Client: The target is a DUF2218 domain-containing protein from Actinomycetes.

Target sequence: MLQPMDGIMTSTAHVTSDRPMRYGKQLASHFSHKIEASWNKDSATGTAVFPIADTSDSVRCDMSADEGQLVLVLNGPAEHIGQFEEIVARHLLRFAKPGELEVTFVRDNGESSAFVYEEE

Starting nanobody, numbered sequentially along the chain: QVQLQESGGGLVQPGGSLRLSCAASGFTVSMSAMSWVRQAPGEGREWVSFILQRSGDTLYADSVKGRFTIARDNVKNTLYLLMDSLKSDDTAVYYCAKAKGMVYMNDPGYWGQGTQVTVSS

Folding the sequences together gives this model.
Amino acid sequence: MLQPMDGIMTSTAHVTSDRPMRYGKQLASHFSHKIEASWNKDSATGTAVFPIADTSDSVRCDMSADEGQLVLVLNGPAEHIGQFEEIVARHLLRFAKPGELEVTFVRDNGESSAFVYEEE
Amino acid sequence: QVQLQESGGGLVQPGGSLRLSCAASGFTVSMSAMSWVRQAPGEGREWVSFILQRSGDTLYADSVKGRFTIARDNVKNTLYLLMDSLKSDDTAVYYCAKAKGMVYMNDPGYWGQGTQVTVSS
Repeated sequence: MLQPMDGIMTSTAHVTSDRPMRYGKQLASHFSHKIEASWNKDSATGTAVFPIADTSDSVRCDMSADEGQLVLVLNGPAEHIGQFEEIVARHLLRFAKPGELEVTFVRDNGESSAFVYEEE
Repeated sequence: QVQLQESGGGLVQPGGSLRLSCAASGFTVSMSAMSWVRQAPGEGREWVSFILQRSGDTLYADSVKGRFTIARDNVKNTLYLLMDSLKSDDTAVYYCAKAKGMVYMNDPGYWGQGTQVTVSS
């Protein structure tokens, strides 16, 4: 039985990296050119707020660098969460060499999406 | 060139087991993210299982968790899908797939020809 959604979905990725603070800062800095986004070096955390076109809603991405990982937490309308999983994953993967990073988002309903970048 | 060749499909009764094989050439299986994807008649493609290159972590669709196991044999350069407790809903063509460039799990880029699995009650 599928559990009803209340309209808001949370999706979390734990991205293994030996440079999580660098990637978090780079990701927030990249998005800050188009949207409200920032990085706080002292707390090793950041945010990005993605407006949803043709609505007043948004998807929020909270970023935190931890020992050996960058944690990405998306929160917003369930019908749009997948779009922003892909946007965040693609941008992060572009900062790295092929094969260096893997991004797996797991939603609070148990669904998951994996994103990779490999040489062609 | 990347080539993927699936085998091991067939007709089984509900509750039965099968092992699918995907012989790979043109790359090393252990160095790539790979997946199994299936397509039932009249349906879109459904990812089944994914194995990540860097972590070696495995992911499974909810519909197959606990019943299917993705595995690889680096000596034979082969990806496997071990299927237990098969149900009629598992009837589909099963494809082996490999990541090409920047990929999410339901559109990996390189595909085999597929192998038919039929679970008949």

Consultant: All structures and binding effects here are computed estimates that only experiments could confirm.

Client: S32K: keep or toss, binding-wise?

Consultant: Either; predicted binding is about the same, and the starting design remains the incumbent. Ser32, in the binder's CDR1, hydrogen-bonds to Glu118 in a target loop. Lysine only grazes that glutamate, though its positive charge may make up for the lost bond.

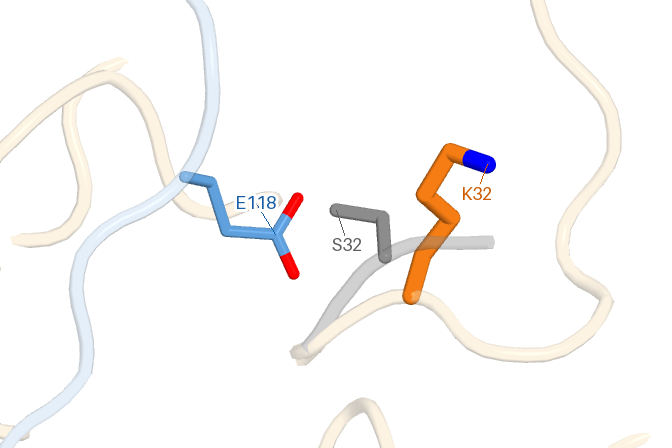
S32K beside target Glu118, with the old side chain gray, the new one orange and the target's residues blue. In every panel, a dashed line is a polar contact in that particular model; the text goes by what most predictions agree on, which may be fewer bonds.

Client: How should R54K+G101A rank against the incumbent?

Consultant: Far below it in predicted binding, with no reliable placement on the target. In the incumbent, CDR2's Arg54 hydrogen-bonds to the backbone of target Glu100, while CDR3's Gly101 pairs backbone to backbone with target Glu118. An added methyl might crowd that pairing, but this variant cannot separate the two edits.

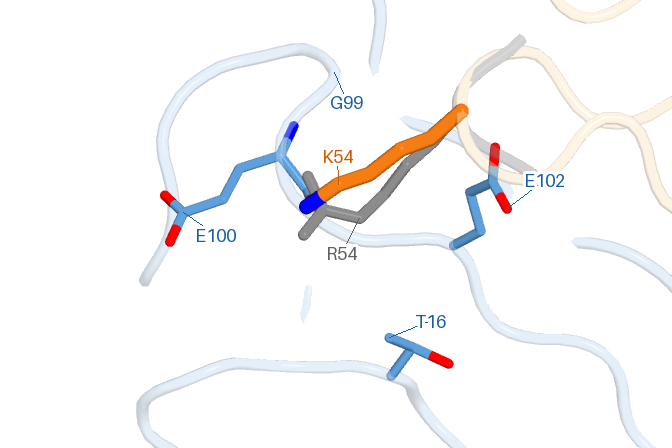
R54K with target Thr16, Gly99, Glu100 and Glu102.

Client: Imagine the incumbent with only R54K+V103F changed. How would its affinity compare?

Consultant: Predicted affinity is higher, so this becomes the incumbent. Binder Lys54 preserves arginine's hydrogen bonds to target Glu100 and Glu102. In CDR3, Phe103 keeps valine's backbone bond to target Val116 and now also rests against that residue, while binder Leu59 gains contact with target Ser112. The extra hydrophobic contact may help, although neither edit is isolated. Since Lys54 is tolerated here, G101A looks like the previous variant's problem.

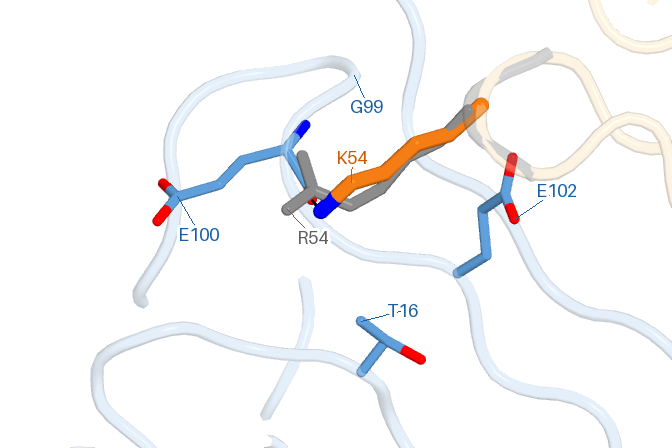
The R54K edit near target Thr16, Gly99, Glu100 and Glu102.

Client: Keep or toss S55G+F103L?

Consultant: Toss; modelled binding worsens sharply, and no dependable bound structure emerges. Ser55 in CDR2 hydrogen-bonds to target Glu102 through both backbone and side chain. Glycine removes the hydroxyl and may loosen the loop, while leucine replaces the ring lying against target Val116. Either edit could be responsible.

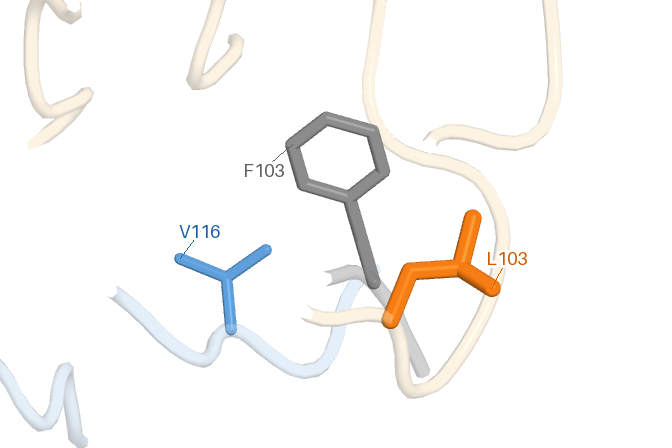
F103L next to target Val116.

Client: Where does A33N rank against the incumbent?

Consultant: Above it in predicted binding, and the edit carries forward. Ala33 in CDR1 touches target Val116 and makes a backbone hydrogen bond to target Glu118. Asparagine retains both and adds a side-chain bond to Glu118. An amide is a good donor for a carboxylate, which plausibly outweighs the lost contact between binder Leu59 and target Ser112.

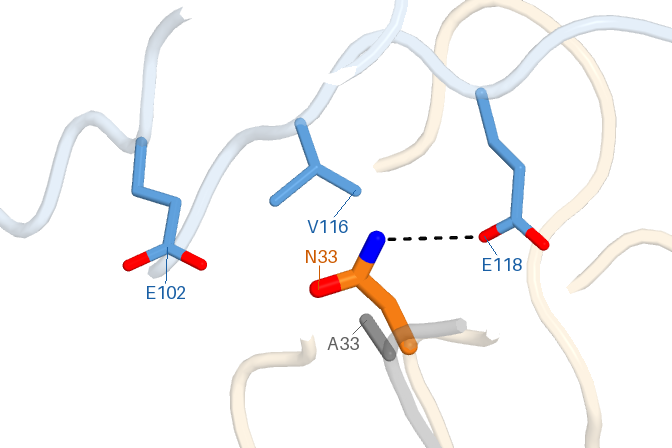
A33N among target Glu102, Val116 and Glu118.

Client: How would affinity compare with Y104G+M105R?

Consultant: It is computed to be higher, making this the incumbent. In CDR3, Tyr104 lies against target Phe115, and Met105 touches target Ser113 and pairs with the backbone of Ala114. After the edits, Gly104 hardly reaches the target, and Arg105 sits near the like-charged target Arg107. Those changes do not explain a gain. Elsewhere, binder Asp107 forms a salt bridge with Arg90 on a target helix, although framework Asp62 also approaches the like-charged target Glu111. Perhaps the altered loop allows a bridge worth those costs.

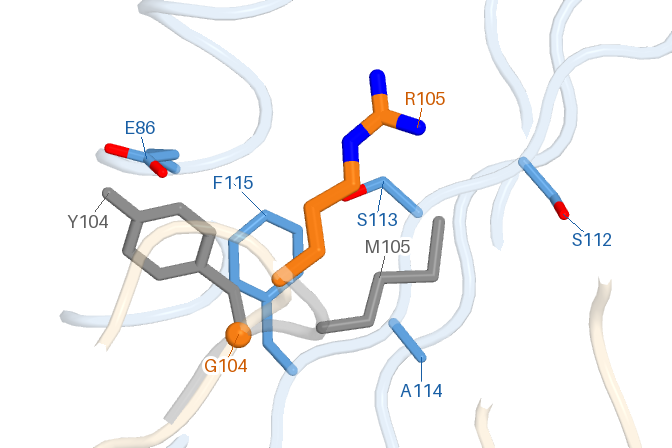
Y104G+M105R with target Glu86, Ser112, Ser113, Ala114 and Phe115.

Client: F103A+R105M: keep or toss?

Consultant: Either; expected binding is essentially unchanged, so the incumbent stays. Binder Ala103 holds the backbone bond to target Val116 but loses the ring's packing. Met105 settles along the target strand from Ser112 to Ala114 and regains its backbone bond, while the bridge from binder Asp107 to target Arg90 disappears. The gains and losses may cancel.

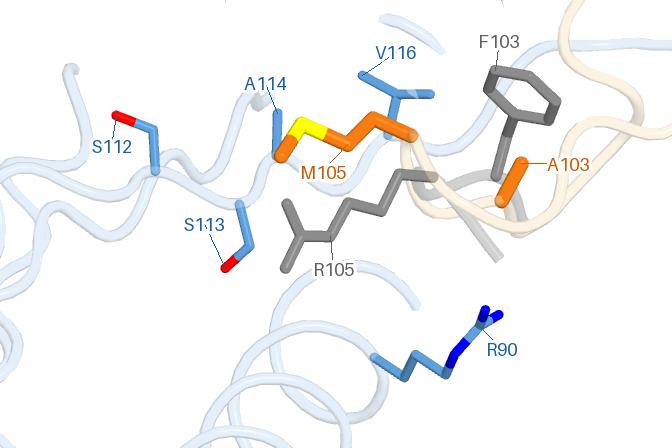
F103A+R105M with target Arg90, Ser112, Ser113, Ala114 and Val116.

Client: How should A99V be ranked?

Consultant: Below the incumbent in predicted binding. Ala99 in CDR3 sits against target Glu118. Valine reaches target Val116 too, and binder Asn33 gains packing against Glu118, but binder Ser32 loses its hydrogen bond there. The branched side chain may disturb the polar arrangement around the glutamate, so more contact need not mean a better fit.

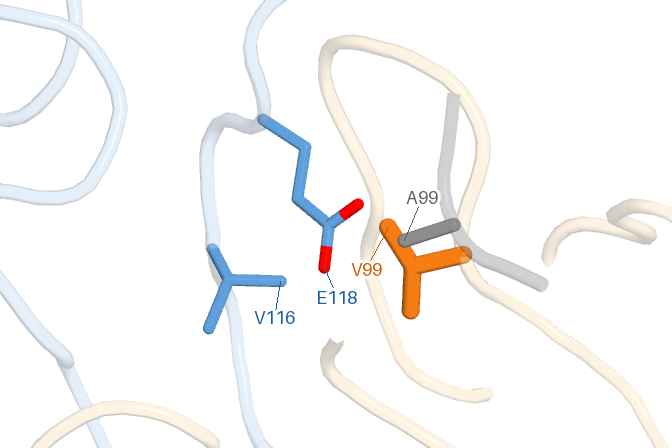
A99V beside target Val116 and Glu118.

Client: Suppose the only difference is N33G. What happens to affinity?

Consultant: It is predicted to be much lower. Glycine keeps the backbone bond to target Glu118 but gives up both the side-chain bond and the contact with target Val116. Binder Lys100 also leaves target Glu120. New contacts from CDR2, Phe50 with target Val116 and Gln53 with target Glu102, apparently cannot compensate.

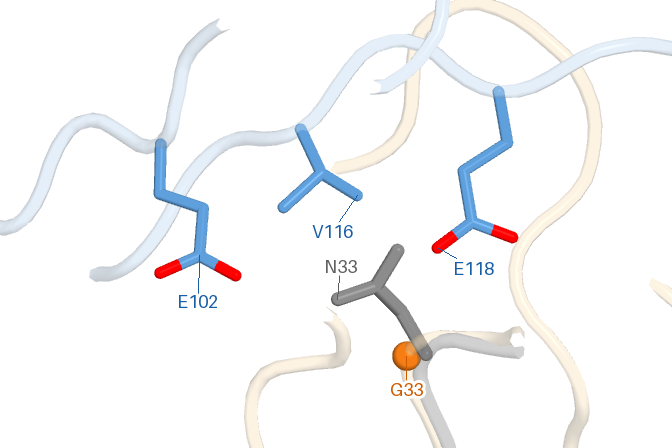
N33G with target Glu102, Val116 and Glu118.

Client: And N33A, keep or toss?

Consultant: Toss; computed binding worsens, though less than with glycine. Alanine preserves the contact with target Val116 and the backbone bond to Glu118 but lacks the amide's bond. Binder Leu59 picks up target Ser113. The order of asparagine, then alanine, then glycine suggests that packing and side-chain hydrogen bonding each contribute at position 33.

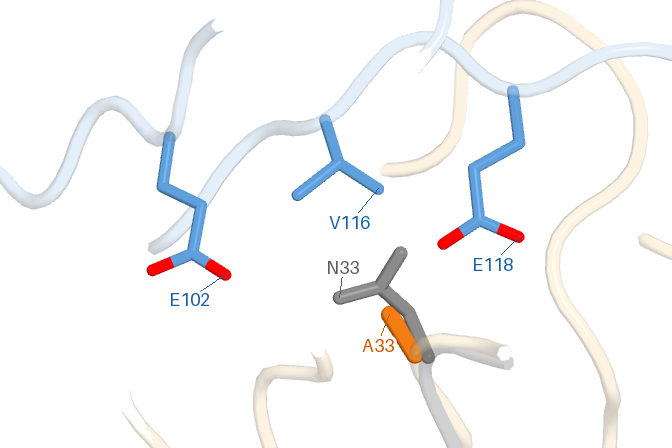
N33A with target Glu102, Val116 and Glu118.

Client: Where would you rank A99V+F103A?

Consultant: Below the incumbent, by prediction. Binder Val99 again touches target Val116 and Glu118, and binder Ser32 again loses its bond. Ala103 gives up packing against Val116, and binder Lys100 loses target Glu120. New backbone bonds from binder Met102 to target Arg90 and binder Arg105 to target Ala114 do not rescue the variant. A99V is unfavorable alone, so it could account for the decline.

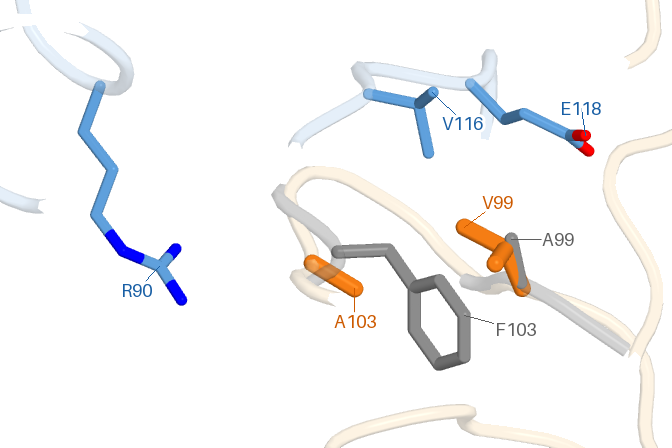
A99V+F103A near target Arg90, Val116 and Glu118.

Client: Picture the incumbent with S32W+S55A. How does its affinity compare?

Consultant: Modelled affinity is far lower, and the bound arrangement is too uncertain to describe. Both binder serines lose hydroxyls that bond to target glutamates, Ser32 to Glu118 and Ser55 to Glu102. Tryptophan also adds considerable bulk. Both variants that replace Ser55 fare very badly, which suggests its hydroxyl matters, but each carries a second edit.

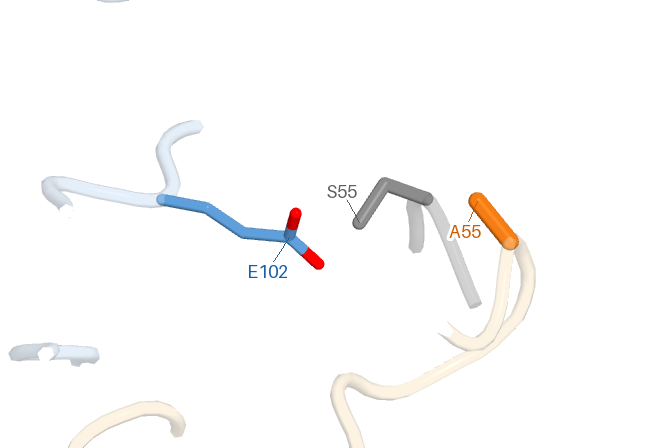
S55A near target Glu102, with the variant overlaid on the incumbent's pose.

Client: L52T: keep or toss for binding?

Consultant: Toss; predicted binding falls steeply, leaving no trustworthy pose. Leu52 in CDR2 nestles against target Glu102 and Ala114. Threonine is shorter, more polar and branched nearer the backbone, so it probably cannot fill the same space between the target's loop and strand.

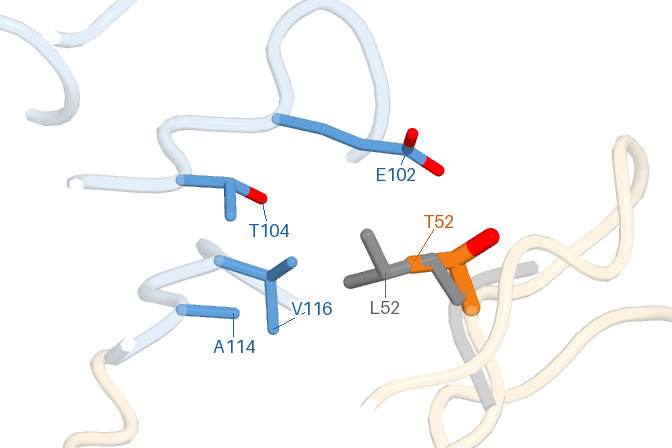
L52T overlaid on the incumbent's pose, with target Glu102, Thr104, Ala114 and Val116.

Client: How does A99E+G101T rank?

Consultant: Far below the incumbent in computed binding, without a settled position on the target. Binder Ala99 and Gly101 both meet target Glu118. Glutamate would put a negative charge beside it, and threonine could obstruct the backbone pairing. Both are plausible causes, and their shares are unknown.

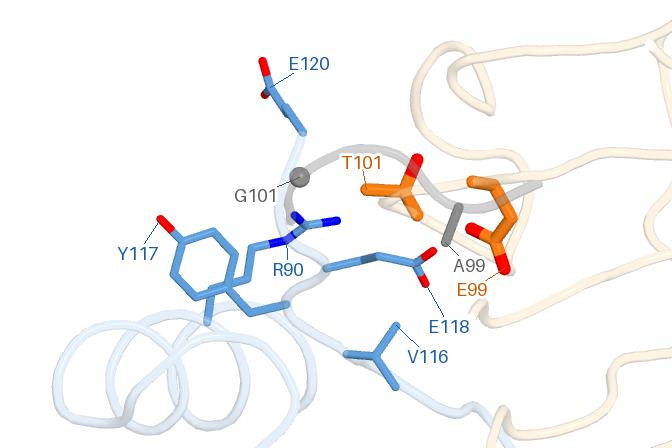
A99E+G101T overlaid on the incumbent's pose, with target Arg90, Val116, Tyr117, Glu118 and Glu120.

Client: If S32N is the only edit, how does affinity compare?

Consultant: It is expected to be much lower. Binder Asn32 merely brushes target Glu118, losing serine's hydrogen bond, and the salt bridge from binder Lys98 to that glutamate also goes. S32K loses the same hydrogen bond in the starting design without a clear penalty, so the broken bridge, with no new positive charge to compensate, is the likelier explanation.

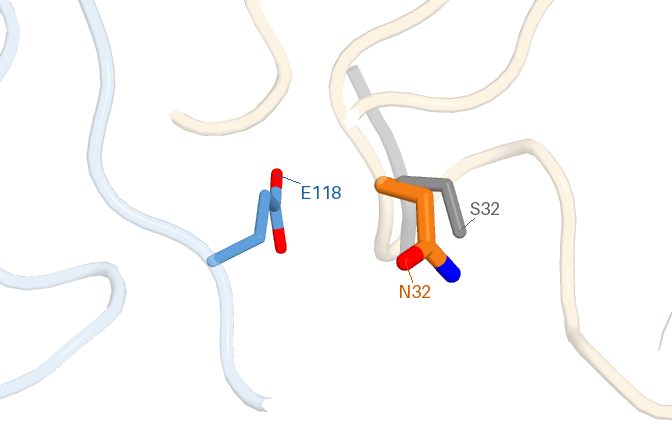
S32N beside target Glu118.

Client: Keep or toss N33I+G101R?

Consultant: Toss; binding is predicted to be far weaker, and the new contacts cannot be assigned reliably. Isoleucine removes the binder amide that bonds to target Glu118, and arginine puts a long side chain where the two backbones meet. Every variant replacing Gly101 fares very badly, consistent with tight space there, although none changes it alone.

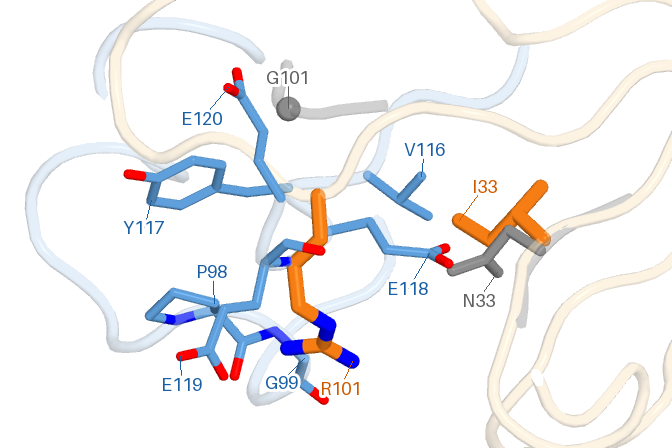
N33I+G101R overlaid on the incumbent's pose, with target Pro98, Gly99 and Val116 through Glu120.

Client: Which design ranks best overall?

Consultant: The one carrying A33N+R54K+V103F+Y104G+M105R. Its predicted binding is far better than the starting design's, and its interface is modelled with confidence.

Its sequence is: QVQLQESGGGLVQPGGSLRLSCAASGFTVSMSNMSWVRQAPGEGREWVSFILQKSGDTLYADSVKGRFTIARDNVKNTLYLLMDSLKSDDTAVYYCAKAKGMFGRNDPGYWGQGTQVTVSS

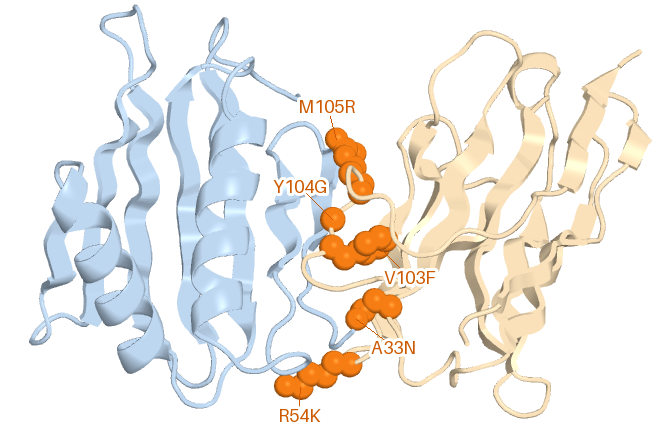
The whole final complex, with the target pale blue, the binder pale orange and side chains that differ from the start as orange spheres.

Client: What does this target want from a binder?

Consultant: The predictions favor closely fitted polar partners around target Glu118: a small hydroxyl at binder position 32, an amide at 33 and a positive charge at 98. Binder Ala99 and Gly101 seem best left small, letting CDR3 pair its backbone with target Val116 and Glu118. In CDR2, they favor leucine at 52 for packing, lysine or arginine at 54 for the backbone of target Glu100, and probably serine at 55 for target Glu102.

Along CDR3, the best design lays hydrophobic Met102 against target Arg90, Leu93, Arg94 and Tyr117, rests Phe103 on target Val116, and bridges Asp107 to target Arg90. Binder Gly104 and Arg105 are favored as a pair, though alanine at 103 with methionine at 105 does about as well.

The predictions argue against threonine at binder position 52, asparagine at 32, trimming the side chain at 33, and adding bulk at 99. With less certainty, because the edits come in pairs, they also discourage a negative charge at 99, losing the hydroxyl at 55, and adding a side chain at 101.